# Designing a minibinder against a Sphingomonas cytoplasmic protein

Target sequence: MDDTARVWTIGRLAEALGAGEHSAELSVERVGDVLRVTMHEHGDLAVFLSVAGEQIVVSSLLWPVAEMDDAAAFNHFLLKAQKLVPLSNFAITEVDGREYYELIGELSIESTLRTILIELRVLAHNALDAAADLRHAFAAA

Starting minibinder: EKIKYSPEALVFFLKQFLRGGSSFLSNLEEFKEYLLQLFFDDDDDDDDEDEEEFVEVFDELVEELQ

Predicted starting complex, target first:
Amino acid sequence: MDDTARVWTIGRLAEALGAGEHSAELSVERVGDVLRVTMHEHGDLAVFLSVAGEQIVVSSLLWPVAEMDDAAAFNHFLLKAQKLVPLSNFAITEVDGREYYELIGELSIESTLRTILIELRVLAHNALDAAADLRHAFAAA
Amino acid sequence: EKIKYSPEALVFFLKQFLRGGSSFLSNLEEFKEYLLQLFFDDDDDDDDEDEEEFVEVFDELVEELQ
Repeated sequence: MDDTARVWTIGRLAEALGAGEHSAELSVERVGDVLRVTMHEHGDLAVFLSVAGEQIVVSSLLWPVAEMDDAAAFNHFLLKAQKLVPLSNFAITEVDGREYYELIGELSIESTLRTILIELRVLAHNALDAAADLRHAFAAA
Repeated sequence: EKIKYSPEALVFFLKQFLRGGSSFLSNLEEFKEYLLQLFFDDDDDDDDEDEEEFVEVFDELVEELQ
């Protein structure tokens, strides 16, 4: 088979991830051009997949930026610290007119399914840890 | 204003390192030094008590999480 025929599309991702061999670990729902992946071993956390050009974008929503007492200081800290967090980066995205932190991962559309599954697991784990340990770490006493 | 040391933030980053390790930091001592720079990145004398706490908490957590 030609190697150029191994690029992921959202439809191919839905089919591969929705296969019965993964059903204990995750569920997949297609919502337009985005996949909502529910990670059953990570508290049913929603992780979203999309294809943008040459990338698969993996994302999980964290918490509103407005929750932080000093968002500017926290953002600067995150930019310095995020390379300590494997296979995940912090970003800010807008949902319904409100800014949220998110964890984001970016993979080639030529990645293996194994690599995609690793990213899903690692990012989900990191998102749960961030919510548990980091979300309120700098709250005023 | 500047982020200050937080034991919860230390727990978050240390858990990541001990479970899989960061490929750009090759050992626990380099990781500890990187965190010191993150939390105490200027020579502000007000940080001395927190820096001592950081060292004590770091060593304790390494024992507990391993």

All structures and binding effects described here are computed predictions, not laboratory measurements.

## p.Ala9Ile

Ala9, in the binder's first helix, rests against target Phe138. The mutant with isoleucine here underperforms the starting design in silico and is set aside. It cannot be placed on the target with confidence, perhaps because a branched side chain needs more room than this spot offers.

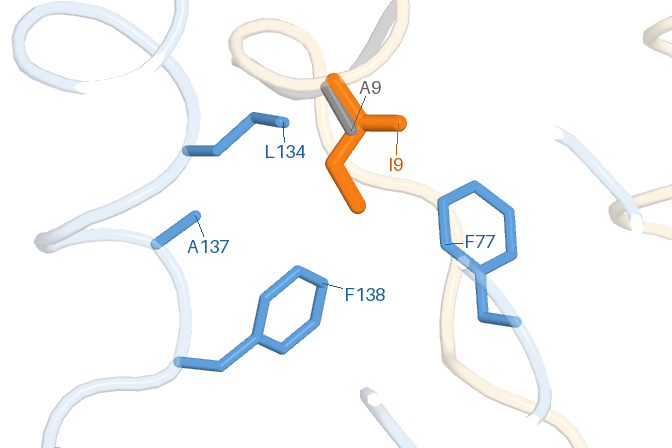
Binder p.Ala9Ile near target Phe77, Leu134, Ala137 and Phe138, with the old side chain gray, the new one orange and target residues blue. These views use one predicted model apiece and draw its polar contacts as dashes; the description keeps to bonds found in a majority of the models.

## p.Phe13Leu

Phe13, on the same helix, lies against target Phe77, Ala81, Leu84 and Val85. Changing it to leucine is expected to hurt. Leucine no longer reaches Val85, suggesting that this hydrophobic patch is better covered by a ring.

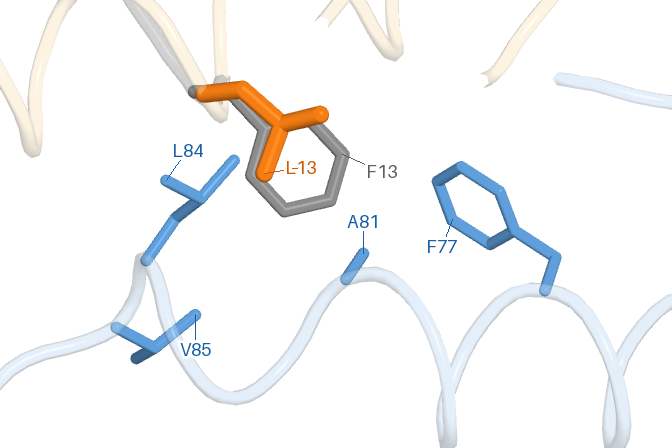
Binder p.Phe13Leu with target Phe77, Ala81, Leu84 and Val85.

## p.Ile3Ser

Ile3, in the binder's opening loop, nestles among target Ala73, Phe74, Phe77 and Phe138. The serine mutant comes out behind in the prediction. Its position on the target is uncertain; a small polar residue is probably a poor partner for this aromatic cluster.

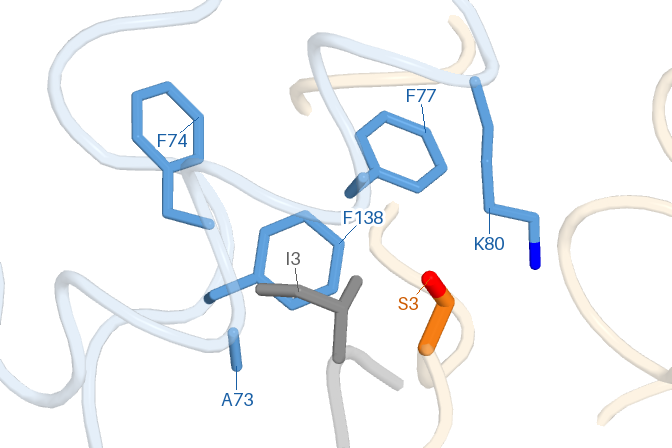
Binder p.Ile3Ser near target Ala73, Phe74, Phe77 and Phe138.

## p.Ser6Gln, p.Ala9Ile and p.Phe24Gln

Binder loop residue Ser6 touches target Ala137 and Phe138 and hydrogen-bonds to the Ala137 backbone. Ala9 meets target Phe138, while Phe24, in the loop between the binder's helices, covers target Lys83 and Leu84. The triple mutant scores far below the working design, still the starting sequence. No reliable complex emerges. Ile9 is already unfavorable alone, but the share of each glutamine is unknown.

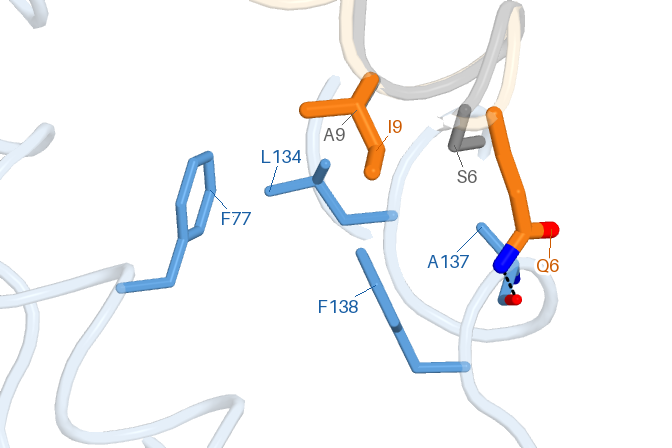
Binder p.Ser6Gln and p.Ala9Ile near target Phe77, Leu134, Ala137 and Phe138.

## p.Glu1Tyr, p.Ala9Val and p.Lys15Ile

The binder's terminal Glu1 makes a backbone hydrogen bond to target Asp70. On the first helix, Ala9 touches target Phe138 and Lys15 forms a salt bridge with target Asp133. Together, these changes are expected to hurt badly. The binding mode is again uncertain. Crowding at position 9 and loss of the charge pair are plausible causes that this mutant cannot separate.

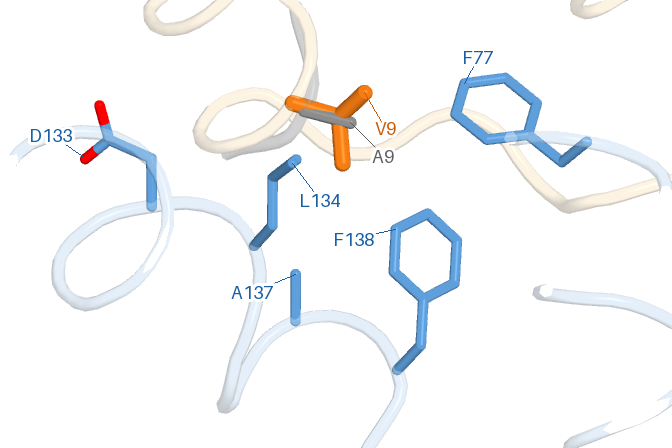
Binder p.Ala9Val near target Phe77, Asp133, Leu134, Ala137 and Phe138.

## p.Phe13Tyr

Tyrosine adds a hydroxyl to the binder ring that covers target Phe77, Ala81, Leu84 and Val85. This mutant outperforms the starting sequence in silico and becomes the working design. Tyr13 keeps the same partners, consistent with a preference for a ring. The contacts do not explain the gain, however: no new hydrogen bond appears, and the one from binder Gln16 to target Asp129 is lost.

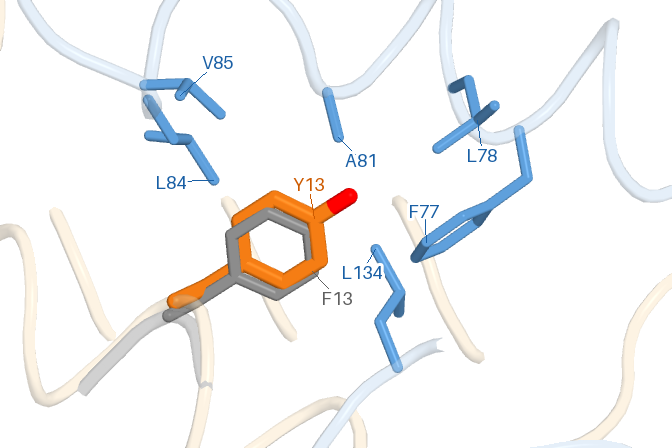
Binder p.Phe13Tyr with target Phe77, Leu78, Ala81, Leu84, Val85 and Leu134.

## p.Val11Arg

Val11, on the binder's first helix, only grazes target Asp133. Arginine here is expected to help, and the change is kept alongside Tyr13. Arg11 lies against Asp133, while binder Lys15 gains a salt bridge with target Asp129. Added positive charge probably suits this acidic stretch, although Arg11 forms no salt bridge itself.

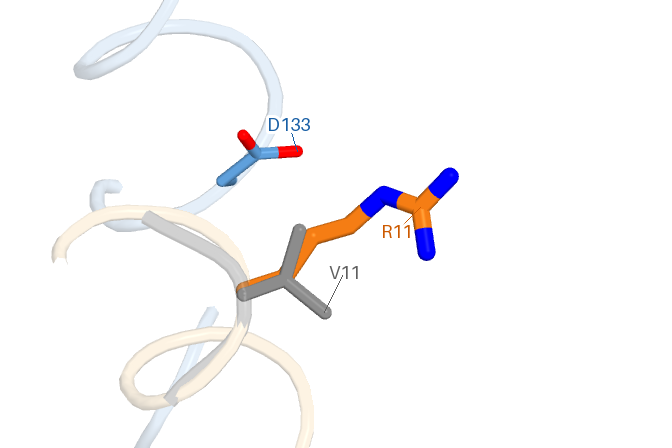
Binder p.Val11Arg with target Asp133.

## p.Ala9Ile with Arg11 and Tyr13 in place

Binder Ala9 still touches target Phe138. In this background, the isoleucine mutant comes out far behind in the prediction. Ile9 reaches target Phe77, Leu134 and Phe138, but binder Ser6 loses its packing against Ala137 and Phe138, and binder Phe39 also leaves Phe138. The larger side chain seems to gain contacts by displacing its neighbors.

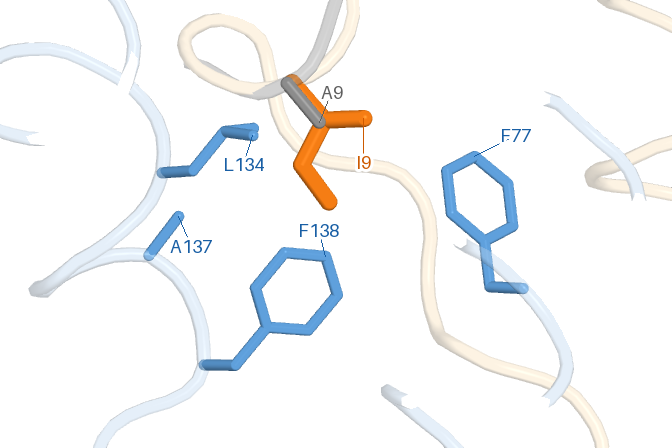
Binder p.Ala9Ile with target Phe77, Leu134, Ala137 and Phe138.

## p.Phe24Tyr

Binder Phe24 sits over target Lys83 and Leu84. With tyrosine in this loop, the mutant scores below the working design. Tyr24 retains Lys83 but loses Leu84, so the hydroxyl may shift the ring off its hydrophobic partner. The substitution favored at position 13 does not transfer here.

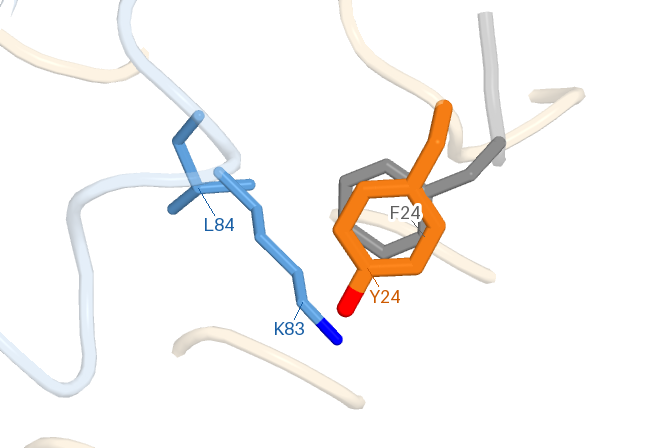
Binder p.Phe24Tyr with target Lys83 and Leu84.

## p.Leu38Ile

Leu38, in the binder's second helix, contacts target Lys80 and Ala81. Its isomer isoleucine scores about level with it, so leucine stays. Ile38 adds a contact with target Phe77, yet either hydrophobic shape appears adequate.

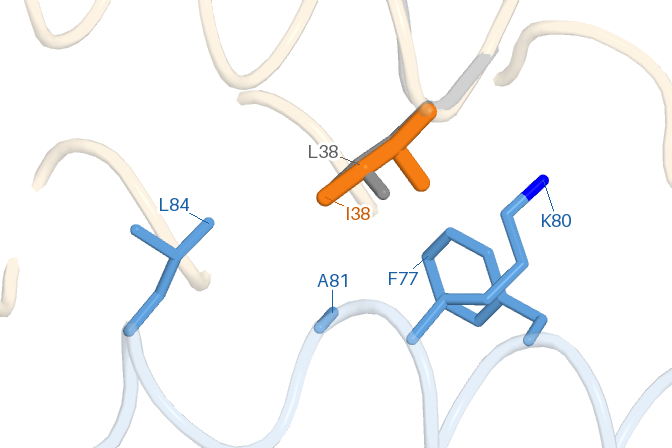
Binder p.Leu38Ile with target Phe77, Lys80, Ala81 and Leu84.

## p.Glu8Ala

Glu8, early in the binder's first helix, leans on target Ala137. Trimming it to alanine makes little predicted difference and is not adopted. Ala8 still reaches Ala137, suggesting that the carboxylate contributes little.

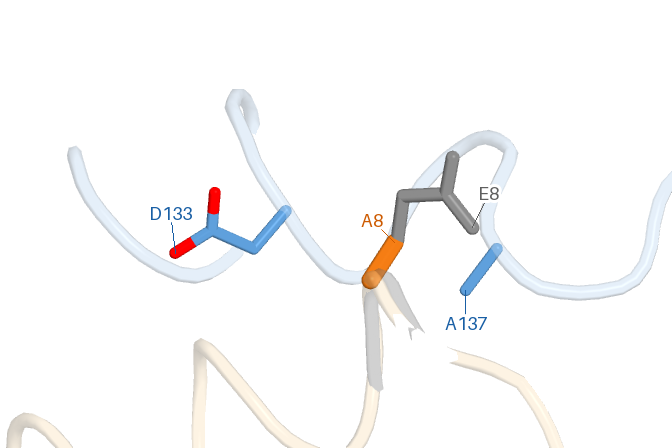
Binder p.Glu8Ala with target Asp133 and Ala137.

## p.Ile3Pro, p.Gly20Tyr and p.Leu25Val

Binder Ile3 occupies the target's aromatic cluster. Gly20, at the end of the first helix, has no lasting target contact, and loop residue Leu25 merely brushes target Leu84. This mutant underperforms by a wide margin in silico. Tyr20 meets target Pro86 and Val122 and hydrogen-bonds to His125, but Pro3 and Val25 hold no steady contact, and binder Arg19 loses hydrogen bonds to target His125 and Asn126. Vacating the cluster is a likely cost, given the serine result, though no change is isolated here.

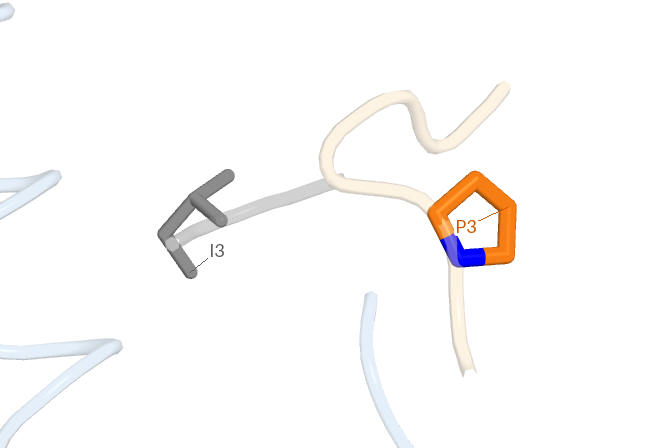
Binder p.Ile3Pro, with the old binder laid onto the new pose and no target residue close enough to draw.

## p.Gln16Arg, p.Gly20Tyr and p.Leu38Ile

On the binder's first helix, Gln16 touches target Pro86 and Gly20 has no stable partner; on the second, Leu38 meets target Lys80 and Ala81. The combination comes out ahead in the prediction, and all three changes enter the working design.

Arg16 keeps Pro86, hydrogen-bonds to target Asn126 and forms a salt bridge with target Asp129. Tyr20 also rests on Pro86, and Ile38 trades Ala81 for Phe77. A long, positive side chain suits the polar, acidic site at position 16, and Ile38 alone was neutral, but credit cannot be assigned to any one change.

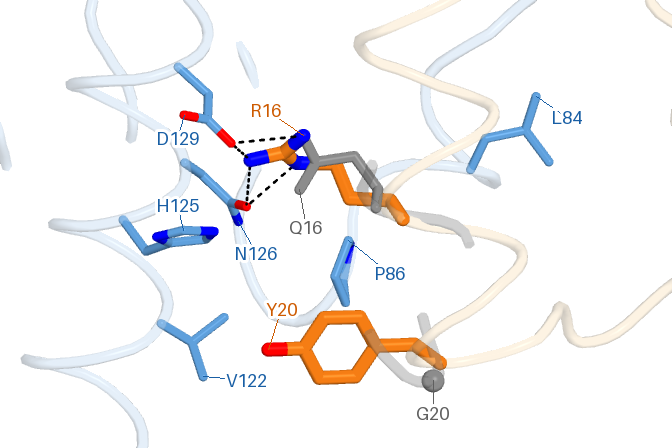
Binder p.Gln16Arg and p.Gly20Tyr with target Leu84, Pro86, Val122, His125, Asn126 and Asp129.

## p.Tyr13Phe, p.Arg16Gln and p.Ile38Leu

These changes restore three starting residues. Binder Tyr13 covers its hydrophobic patch, now including target Leu134; Arg16 engages target Pro86, Asn126 and Asp129; and Ile38 touches target Phe77 and Lys80. The mutant scores far below the working design. Phe13 misses Leu134, Gln16 offers only a hydrogen bond to Asp129, and Leu38 exchanges Phe77 for Ala81. Losing both the tyrosine and the salt bridge probably matters, and the retained Tyr20 does not compensate.

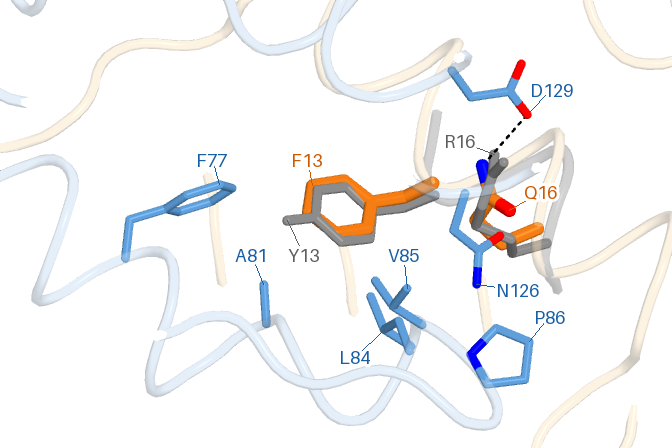
Binder p.Tyr13Phe and p.Arg16Gln with target Phe77, Ala81, Leu84, Val85, Pro86, Asn126 and Asp129.

## p.Phe12Ile, p.Lys15Ala and p.Phe31Arg

Binder Phe12 spans target Asp129, Ala130, Asp133 and Leu134, and Lys15 pairs with Asp129. Phe31, in the second helix, touches target Leu84. Replacing all three is expected to hurt severely. No dependable pose results. The mutant removes two rings and a salt bridge and puts a charge beside a leucine, any of which could contribute.

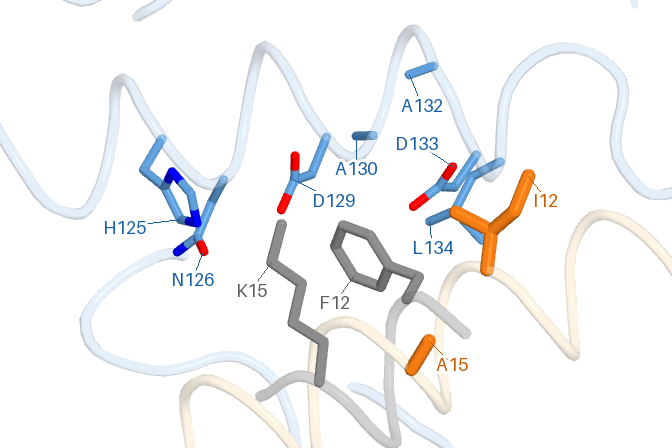
Binder p.Phe12Ile and p.Lys15Ala, laid onto the earlier design's pose, near target His125, Asp129, Ala130, Asp133 and Leu134.

## p.Ser6Lys

Binder Ser6 lies beside target Ala137 and Phe138, and in the starting design hydrogen-bonds to the Ala137 backbone. The lysine mutant outperforms the working design in silico and replaces it. Lys6 touches both residues without that bond, and binder Glu8 regains contact with Ala137. Extra positive charge may suit an acidic target, but no new salt bridge confirms this explanation.

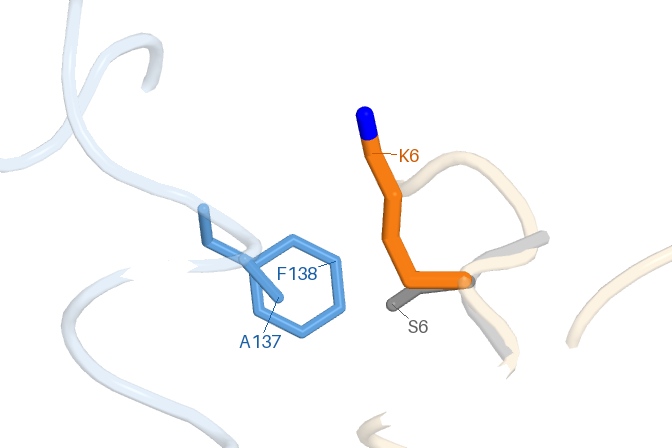
Binder p.Ser6Lys with target Ala137 and Phe138.

## p.Glu1Ser

Binder Glu1 now only skims target Asp70 and Ala73. Serine leaves the prediction essentially unchanged, and glutamate stays. Ser1 hydrogen-bonds to Asp70, but a bond at a presumably mobile chain end may be worth little.

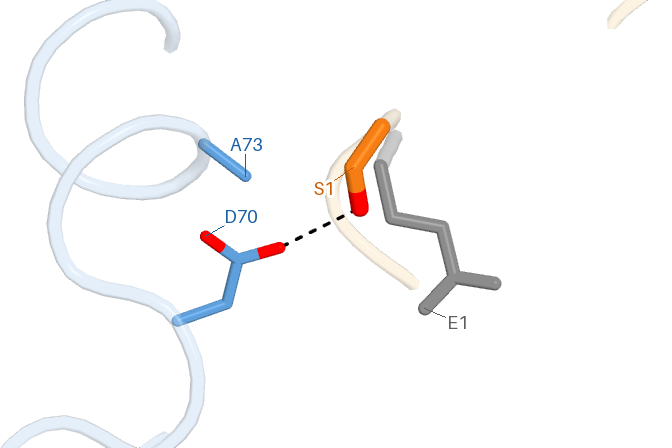
Binder p.Glu1Ser with target Asp70 and Ala73.

## p.Glu8Ala with Lys6 and Arg16 in place

Binder Glu8 here contacts target Asp133 and Ala137. The alanine mutant comes out about even in the prediction and is not retained. Ala8 keeps only Asp133, again suggesting a tolerant position.

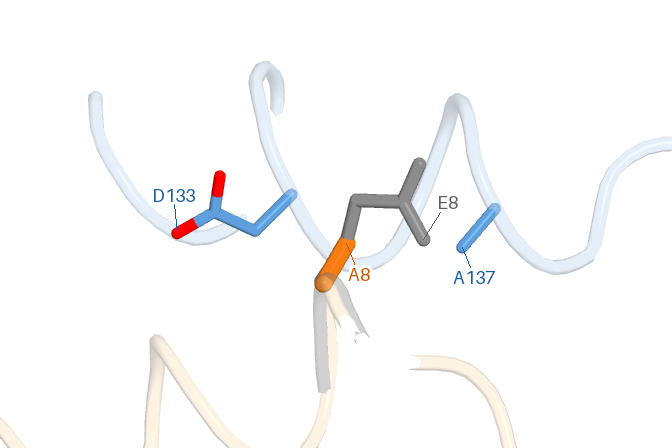
Binder p.Glu8Ala with target Asp133 and Ala137.

## The resulting design

The best design carries p.Ser6Lys, p.Val11Arg, p.Phe13Tyr, p.Gln16Arg, p.Gly20Tyr and p.Leu38Ile. It far outperforms the starting sequence in silico, and its interface is modelled with confidence.

Final sequence: EKIKYKPEALRFYLKRFLRYGSSFLSNLEEFKEYLLQIFFDDDDDDDDEDEEEFVEVFDELVEELQ

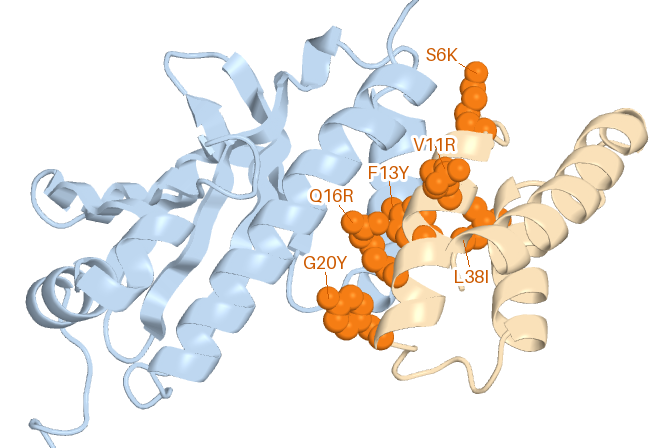
The final complex, with the target pale blue, the binder pale orange and side chains that differ from the start as orange spheres.

## What this target wants from a binder

The predictions favor hydrophobic coverage of the target surface around Phe77, Leu84 and Phe138. On the binder, that means isoleucine at position 3, a small alanine at 9, a ring at 13 (preferably tyrosine) and phenylalanine at 24. Leucine and isoleucine both serve at 38. Binder Phe12 and Phe31, never changed alone, are sensible to keep, as are Tyr34 and Phe39, which lie along the same surface.

Near target Asp129 and Asp133, the predictions favor positive charge. Binder Lys15 and Arg16 both pair with Asp129, although their support, like that of Tyr20 against target Pro86, comes from combined changes. Binder Arg11 and Lys6 are each expected to help individually, even though Arg11 loses its direct contact along the way. Positions 1 and 8 tolerate the smaller residues tried.

The changes to avoid, by these predictions, are branched bulk at binder position 9, serine or probably proline at 3, leucine at 13 and tyrosine at 24. A new contact is not enough to justify a change, especially when it displaces others.